The starting design was a nanobody that lay across a helical face of a phage-related protein from Bartonella, touching it with all three CDRs and part of the framework.

Target, possibly a single domain of the protein: MTKQQETIALKAYERLQELFAVKADGEVIATAMRILSCGLKISQNSDDEGMSLAYGMALETVSEWALIETVKRILRGEEKTISETFFPTTCEFVRLCRDLEEGLLTTANLVRKAVLNTQAKTVKQQERRENVIPLTKTAS

Starting nanobody: QVQLVESGGGLVQPGRSLRLSCAASGYISGLFLMAWYRQAPGKQRELVASILYDGSADYADSVKGRFTISRDNGKNTVYLQMNSLKPEDTAVYYCNVDLQEYWGQGTQVTVSS

Structure prediction before any mutation:
């Protein structure tokens, strides 16, 4: 692993943390629901005010990025675990958003651990070299 | 484990363009970091460009302004648009994801008059 790769990976990890700290707000959630409602059917017994409150409460803890990416995936037919006809339930919607976040975090954590292990090995090698007098200089 | 298939290489004259593609398949939990590398005969593999999940890109100094990396998250594909090609760009080009140790076969790019 090169130093350039290590720097890029650690910067990417930090940016991911910053991105996921921005949570979905009411306006973004309302917009997401409006867009999905254009392509998917809502149950005939739906309460519009109750739905808005329920989805707002369910989605307020997911990142704005995950919400937007999940909406795109649903519209493109890329989510095979939910209905292609009906609006996803609160549980389904939250699960899709969190699965996306967890997938990226899992990969990012593995990459970060690999970088830190490589850096730790380099520091130990440098400490050994600094504590050893070169034999070629002392043998004469 | 992610399988990678590079394509789009060829023989071109200096000053021309090529567009490389790399499709990722297999068990994909998240494509956090995608990159293009190249290896010329007798040289070490070097980083050409990298791109993050959000589209942010970085480039080696030797290709800045000539090459553009992009990705399509829906297709799990990374691209390299190579403009103003020079003979020193001749190499086998490889893609990589998330710094995994597995490499594909690569795609040969040859720039010669």
């Amino acid at each position: 692993m090169t130093k350039q790769q290590e720097t890029i990976a650690l910067k990417a990890y930090e940016r991911l943390q910053e991105l996921f700290a921005v949570k979905a707000d009411g306006e973004v959630i309302a917009t997401a629901m409006r867009i999905l409602s254009c392509g998917l059917k809502i149950s005939q017994n739906s309460d519009d005010e109750g739905m808005s409150l329920a989805y707002g409460m369910a989605l307020e803890t997911v990142s704005e990025w995950a919400l937007i990416e999940t909406v795109k995936r649903i519209l493109r037919g890329e989510e095979k675990t939910i209905s292609e006809t009906f609006f996803p339930t609160t549980c389904e919607f939250v699960r899709l958003c969190r699965d996306l976040e967890e997938g990226l975090l899992t990969t990012a954590n593995l990459v970060r651990k690999a970088v830190l292990n490589t850096q730790a090995k380099t520091v130990k090698q440098q400490e050994r070299r600094e504590n050893v007098i070169p034999l070629t200089k002392t043998a004469s | 484990q992610v399988q990678l298939v590079e394509s789009g290489g060829g023989l071109v004259q200096p000053g021309r363009s090529l567009r490389l593609s790399c499709a990722a398949s297999g068990y994909i939990s998240g494509l956090f970091l995608m990159a293009w590398y190249r290896q010329a005969p007798g040289k070490q593999r070097e980083l050409v460009a990298s791109i993050l999940y959000d589209g942010s890109a970085d480039y080696a100094d030797s290709v800045k302004g000539r090459f553009t990396i992009s990705r399509d998250n829906g297709k799990n594909t990374v691209y390299l648009q190579m403009n103003s090609l020079k003979p020193e760009d001749t190499a086998v080009y490889y893609c990589n994801v998330d710094l995994q140790e597995y490499w594909g076969q690569g795609t040969q790019v040859t720039v010669s008059s």

Numbering is sequential along each chain and follows no antibody scheme. All the structures and binding changes described here were computed, and none was observed experimentally.

In CDR1, F32 sat among target A12, Y13, L16, T107 and A108, while binder S29 and G30 hydrogen-bonded to target T107. CDR2 placed Y53 against target L16, L19, W65 and L104, and gathered L52, D54 and S56 around target R15. L99 of CDR3 met target M1, Q5 and V111, with framework residues Y37 and L47 covering target Q4, Q5 and I8. Each mutant was compared with the reference, meaning the best design up to that point.

The first mutant, F32I with Y53L, ranked far lower than the starting design and was dropped. It could not be placed reliably on the target, so its contacts are unknown. Both aromatic rings had occupied a largely hydrophobic surface, and shrinking them together may have left too little to seat the loops.

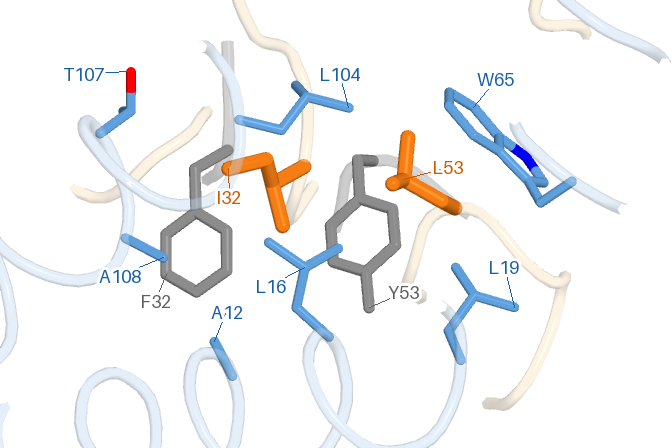
F32I and Y53L near target A12, L16, W65, L104 and T107, with old side chains in gray, new ones in orange and target residues in blue. Only one of the repeated predictions is pictured each time, with dashes for its possible hydrogen bonds; a bond that most other predictions lack is treated as absent in the text.

S29H with D54W left predicted affinity about unchanged, and the reference stood. Histidine only grazed target T107, where serine had made a hydrogen bond. Tryptophan gave up the salt bridge to target R15 but spread over R15, L16, L19 and W65, and binder S56 lost its hydrogen bond to that arginine. New nonpolar contact plausibly offset the polar losses.

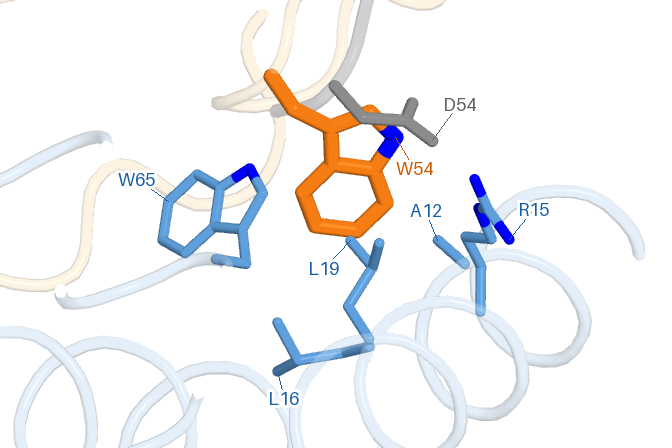
D54W beside target R15, L16, L19 and W65.

G30A with D98N was expected to enhance affinity, and this mutant became the reference. Alanine rested against target L104 in place of glycine's backbone hydrogen bond to T107, while asparagine kept aspartate's contact with T107 without its charge. Binder F32 also reached target L104, and binder Y53 hydrogen-bonded to the backbone of target A12. Either better hydrophobic coverage or removal of the charge could have helped.

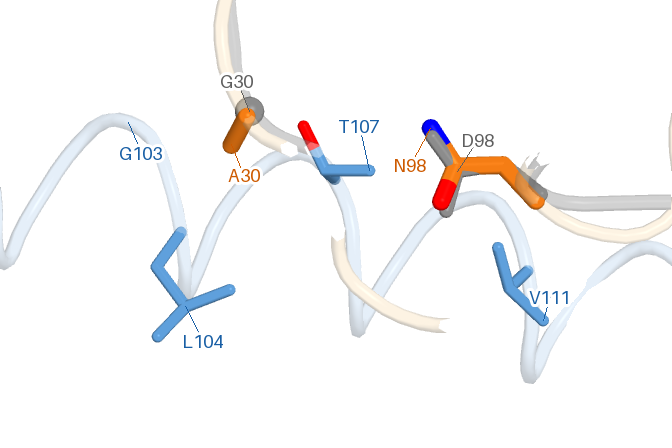
G30A and D98N with target G103, L104, T107 and V111.

On that background, L52F gave a poorer predicted binder and was not kept. Leucine had touched target A12, and the ring extended to K11 and R15 as well, while binder D58 gained a salt bridge to target K11. These added contacts do not explain the decline, although the ring may have been awkward to accommodate against the helix.

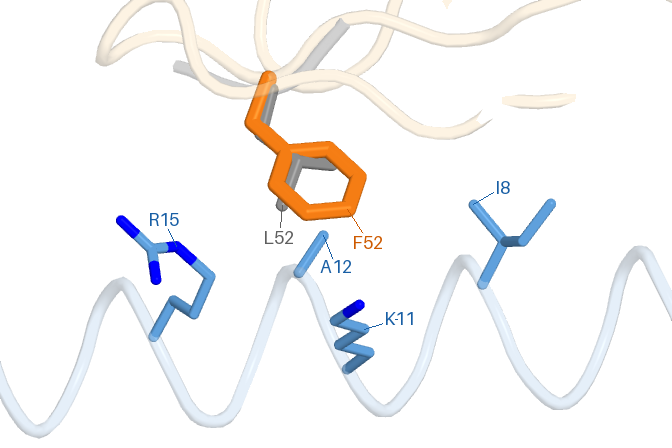
L52F alongside target I8, K11, A12 and R15.

With L99H, predicted affinity fell, so leucine stayed. Histidine retained the contacts with target Q5 and V111 but lost M1. A polar imidazole is costlier to remove from water than leucine, which probably made it a poor match for this partly hydrophobic site.

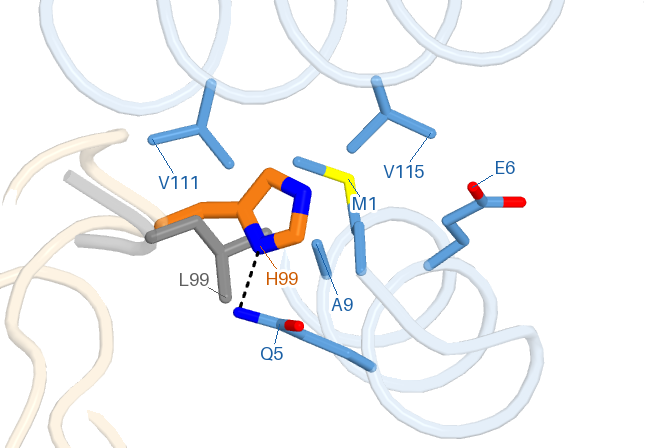
L99H among target M1, Q5, A9 and V111.

The combination of D58E and L99F ranked higher and was carried forward. Phenylalanine exchanged leucine's contacts with target M1 and V111 for I8 and A9, keeping Q5. Glutamate merely brushed target I8 and K11, where aspartate had made no lasting contact. CDR1 adjusted too, with I28 reaching target E69 and R73 and A30 leaving target L104. A nonpolar ring lying along the helix is an attractive explanation, but L99F was not tested alone.

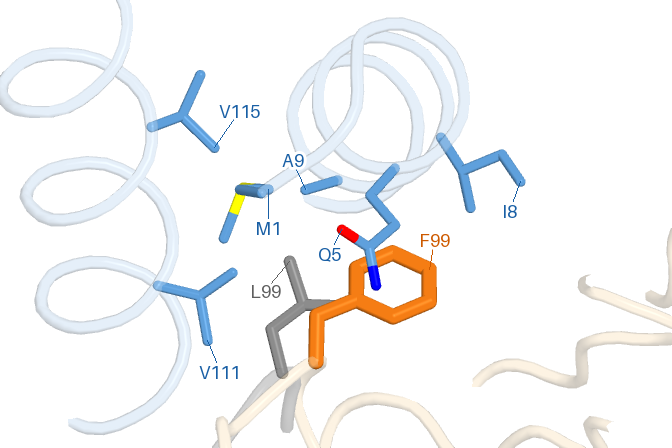
L99F with target M1, Q5, I8, A9 and V111.

Y53V raised predicted affinity and gave the new reference. Tyrosine had lain against target L16, L19 and L104 and hydrogen-bonded to the L16 backbone, whereas valine settled against W65 and L104. Elsewhere, binder L33 met target A12 and binder E58 formed a salt bridge with target K11. The compact side chain may have let the surrounding surface seat more comfortably, outweighing the lost hydrogen bond.

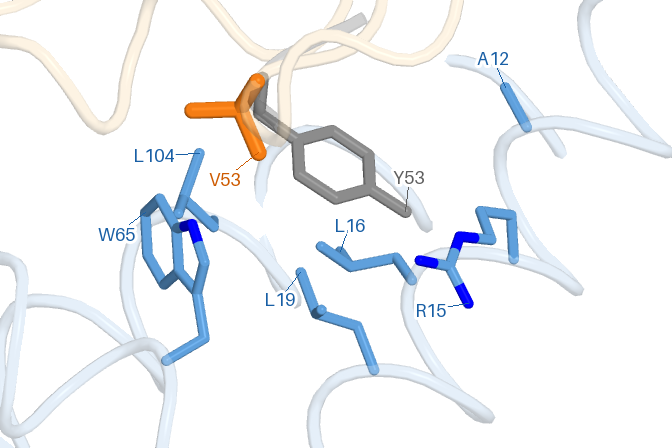
Y53V near target L16, L19, W65 and L104.

S29T made no appreciable difference to predicted affinity and was not adopted. Threonine preserved serine's contact with target G103 and the backbone hydrogen bond to T107, and added a contact with target L100. Binder D72 also paired with target R76. A backbone bond can survive a conservative substitution, and the additions apparently counted for little.

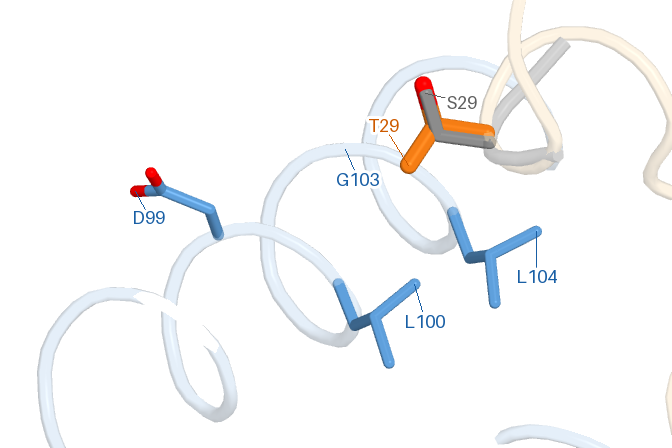
S29T beside target D99, L100, G103 and L104.

The mutant carrying L33I and D54A ranked level with the reference, which was retained. Isoleucine kept target A12 and added A9. Alanine lost the salt bridge to target R15 but stayed against L19 and gained W65. The charge pair therefore seemed dispensable here, perhaps because nonpolar contacts compensated.

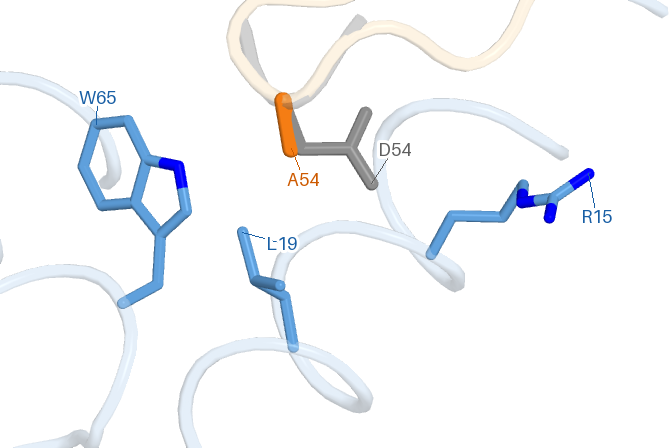
D54A with target R15, L19 and W65.

E58L was expected neither to enhance nor to reduce affinity, so glutamate remained. Leucine abandoned the salt bridge with target K11 and leaned on I8 instead. An exposed ion pair often contributes little once the loss of hydration is counted, and a modest hydrophobic contact may have been a fair exchange.

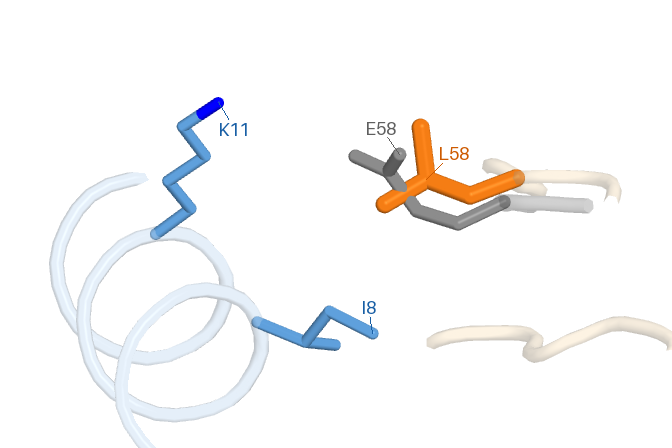
E58L next to target I8 and K11.

Predicted affinity fell when V53I was combined with N98M, and both were discarded. Isoleucine touched target W65 and L104 just as valine had, while methionine moved from asparagine's partner, target V111, to Q5 and I8. Binder Y27 lost target R73 and E79, and binder F32 lost target A12. Extra bulk at either position might have shifted the nanobody and disturbed CDR1.

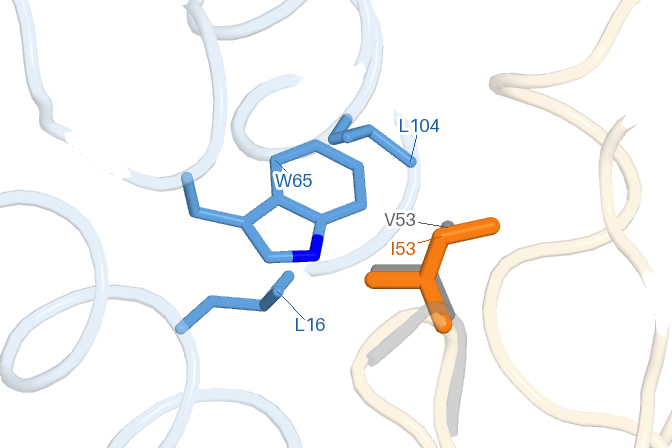
V53I against target L16, W65 and L104.

E58S gave a predicted binder comparable to the reference and did not displace it. Serine made only glancing contact with target I8 and could not reproduce the salt bridge to K11, although binder D72 gained one to target R76. As with leucine, this suggested that the K11 pairing was not essential.

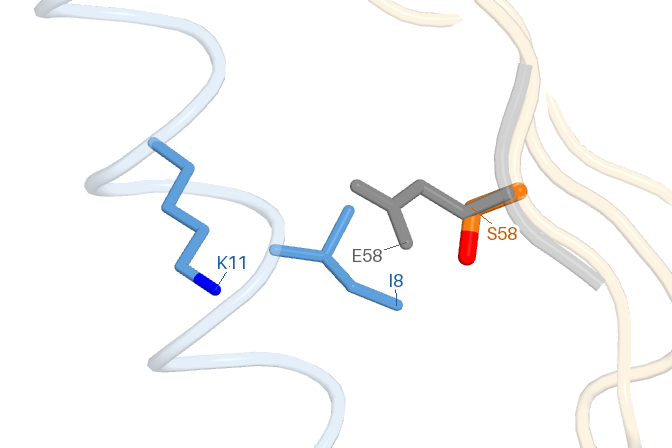
E58S near target I8 and K11.

E58D together with E101G ranked about the same and was set aside. The shorter acid still formed the salt bridge to target K11, though without glutamate's additional packing. Binder position 101 had no persistent target contact as either glutamate or glycine, consistent with a minor role at the interface.

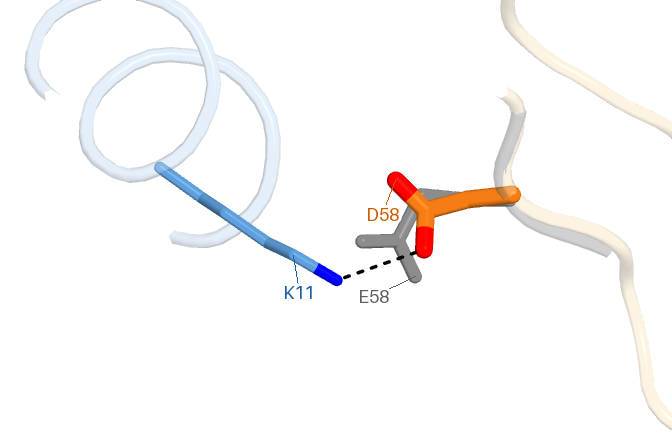
E58D opposite target K11.

Pairing S50A with E58L left predicted affinity where it was, and neither was kept. Serine's faint contact with target I8 disappeared, and leucine again traded target K11 for I8. Since E58L alone had been neutral, the hydroxyl of binder S50 appeared to contribute little.

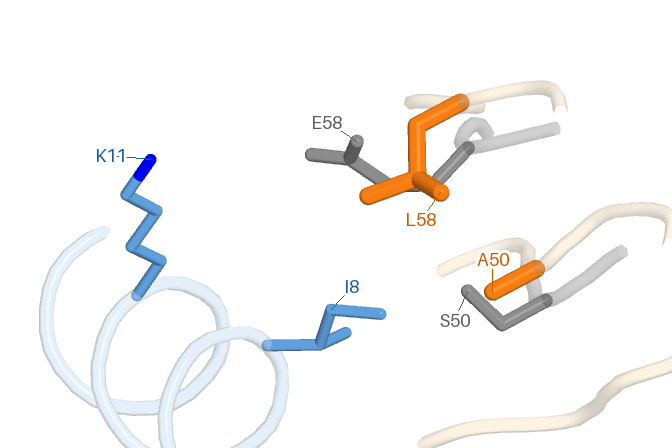
S50A and E58L with target I8 and K11.

D54L was expected to reduce affinity, and aspartate was retained. Leucine kept the contact with target L19 but forfeited the R15 salt bridge, and binder F32, L33 and L47 lost target V111, A12 and Q4, respectively. Tryptophan and alanine had shed the same charge without a net penalty, but both had reached target W65, and both came with a second substitution. Leucine may have paid the cost without comparable compensation.

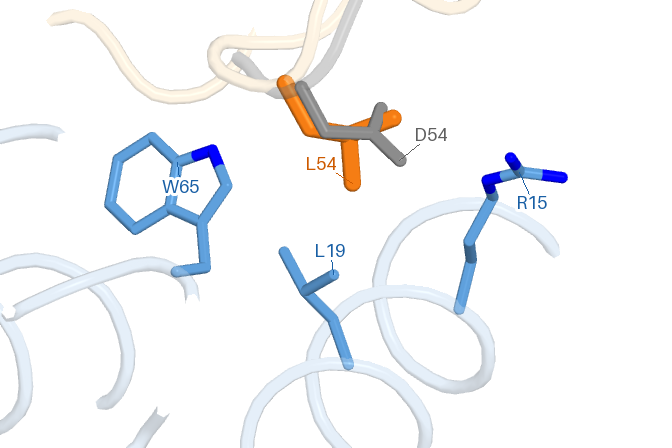
D54L beside target R15, L19 and W65.

Y27L with E58S ranked on a par with the reference and was not taken up. Tyrosine had rested against target R73 and hydrogen-bonded to E79, whereas leucine found no lasting partner. Serine again gave up the salt bridge to target K11. That both sets of contacts could go at once suggested that neither contributed much.

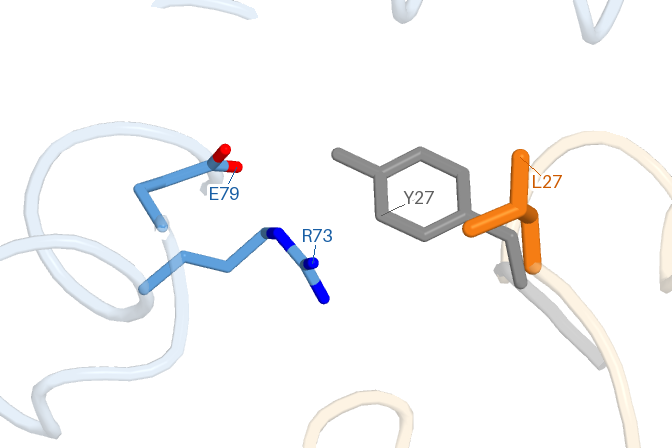
Y27L near target R73 and E79.

For L33H with D54E, predicted affinity held steady, leaving the reference in place. Glutamate preserved the salt bridge to target R15 and the contact with L19, and extended to W65. Histidine touched target I8 where leucine had touched A12. In CDR1, A30 gained target G103 and L104, while Y27 lost target R73 and E79 and I28 lost target E69, so gains and losses may have cancelled.

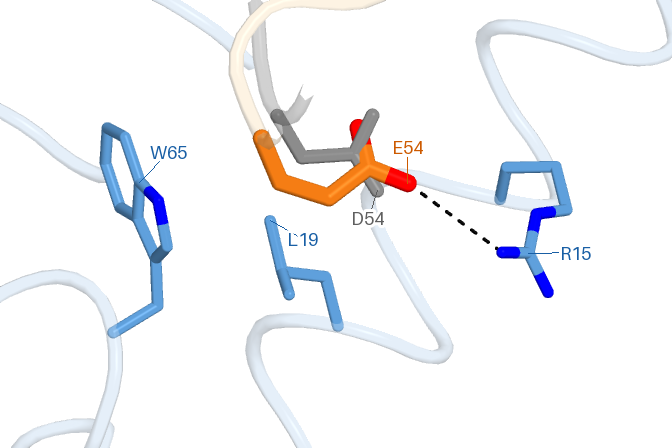
D54E with target R15, L19 and W65.

The best design overall was the reference established by Y53V, carrying G30A, Y53V, D58E, D98N and L99F. It ranked far higher than the starting nanobody, and its interface was predicted with confidence.

Final nanobody: QVQLVESGGGLVQPGRSLRLSCAASGYISALFLMAWYRQAPGKQRELVASILVDGSAEYADSVKGRFTISRDNGKNTVYLQMNSLKPEDTAVYYCNVNFQEYWGQGTQVTVSS

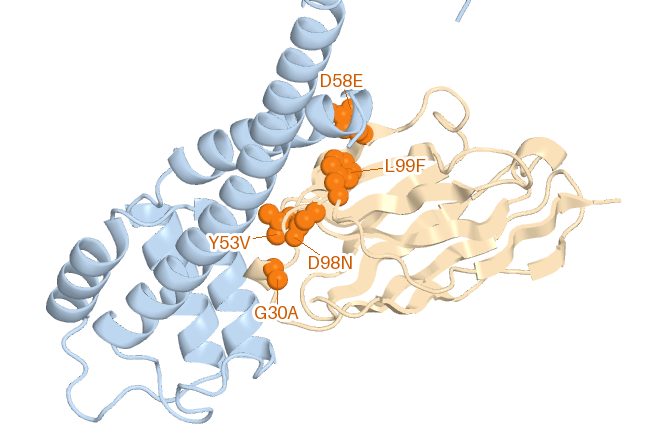
The final complex, with the target in pale blue, the binder in pale orange and the side chains that differ from the start as orange spheres.

Against this target, the predictions favored nonpolar side chains of well-matched size at the center of the interface: binder F32 among target A12, L16, T107, A108 and V111, a compact valine at 53 against target W65 and L104, and phenylalanine at 99 along target Q5, I8 and A9. Alanine at binder position 30 and asparagine at 98 were favored as a pair. An acid at 54 suited target R15, though mutants reaching target W65 instead held their rank. Binder positions 27, 29, 33, 50, 58 and 101 tolerated the substitutions tried. The predictions argued against phenylalanine at 52, leucine at 54, histidine at 99, V53I combined with N98M and, most strongly, replacing both rings at 32 and 53 with isoleucine and leucine.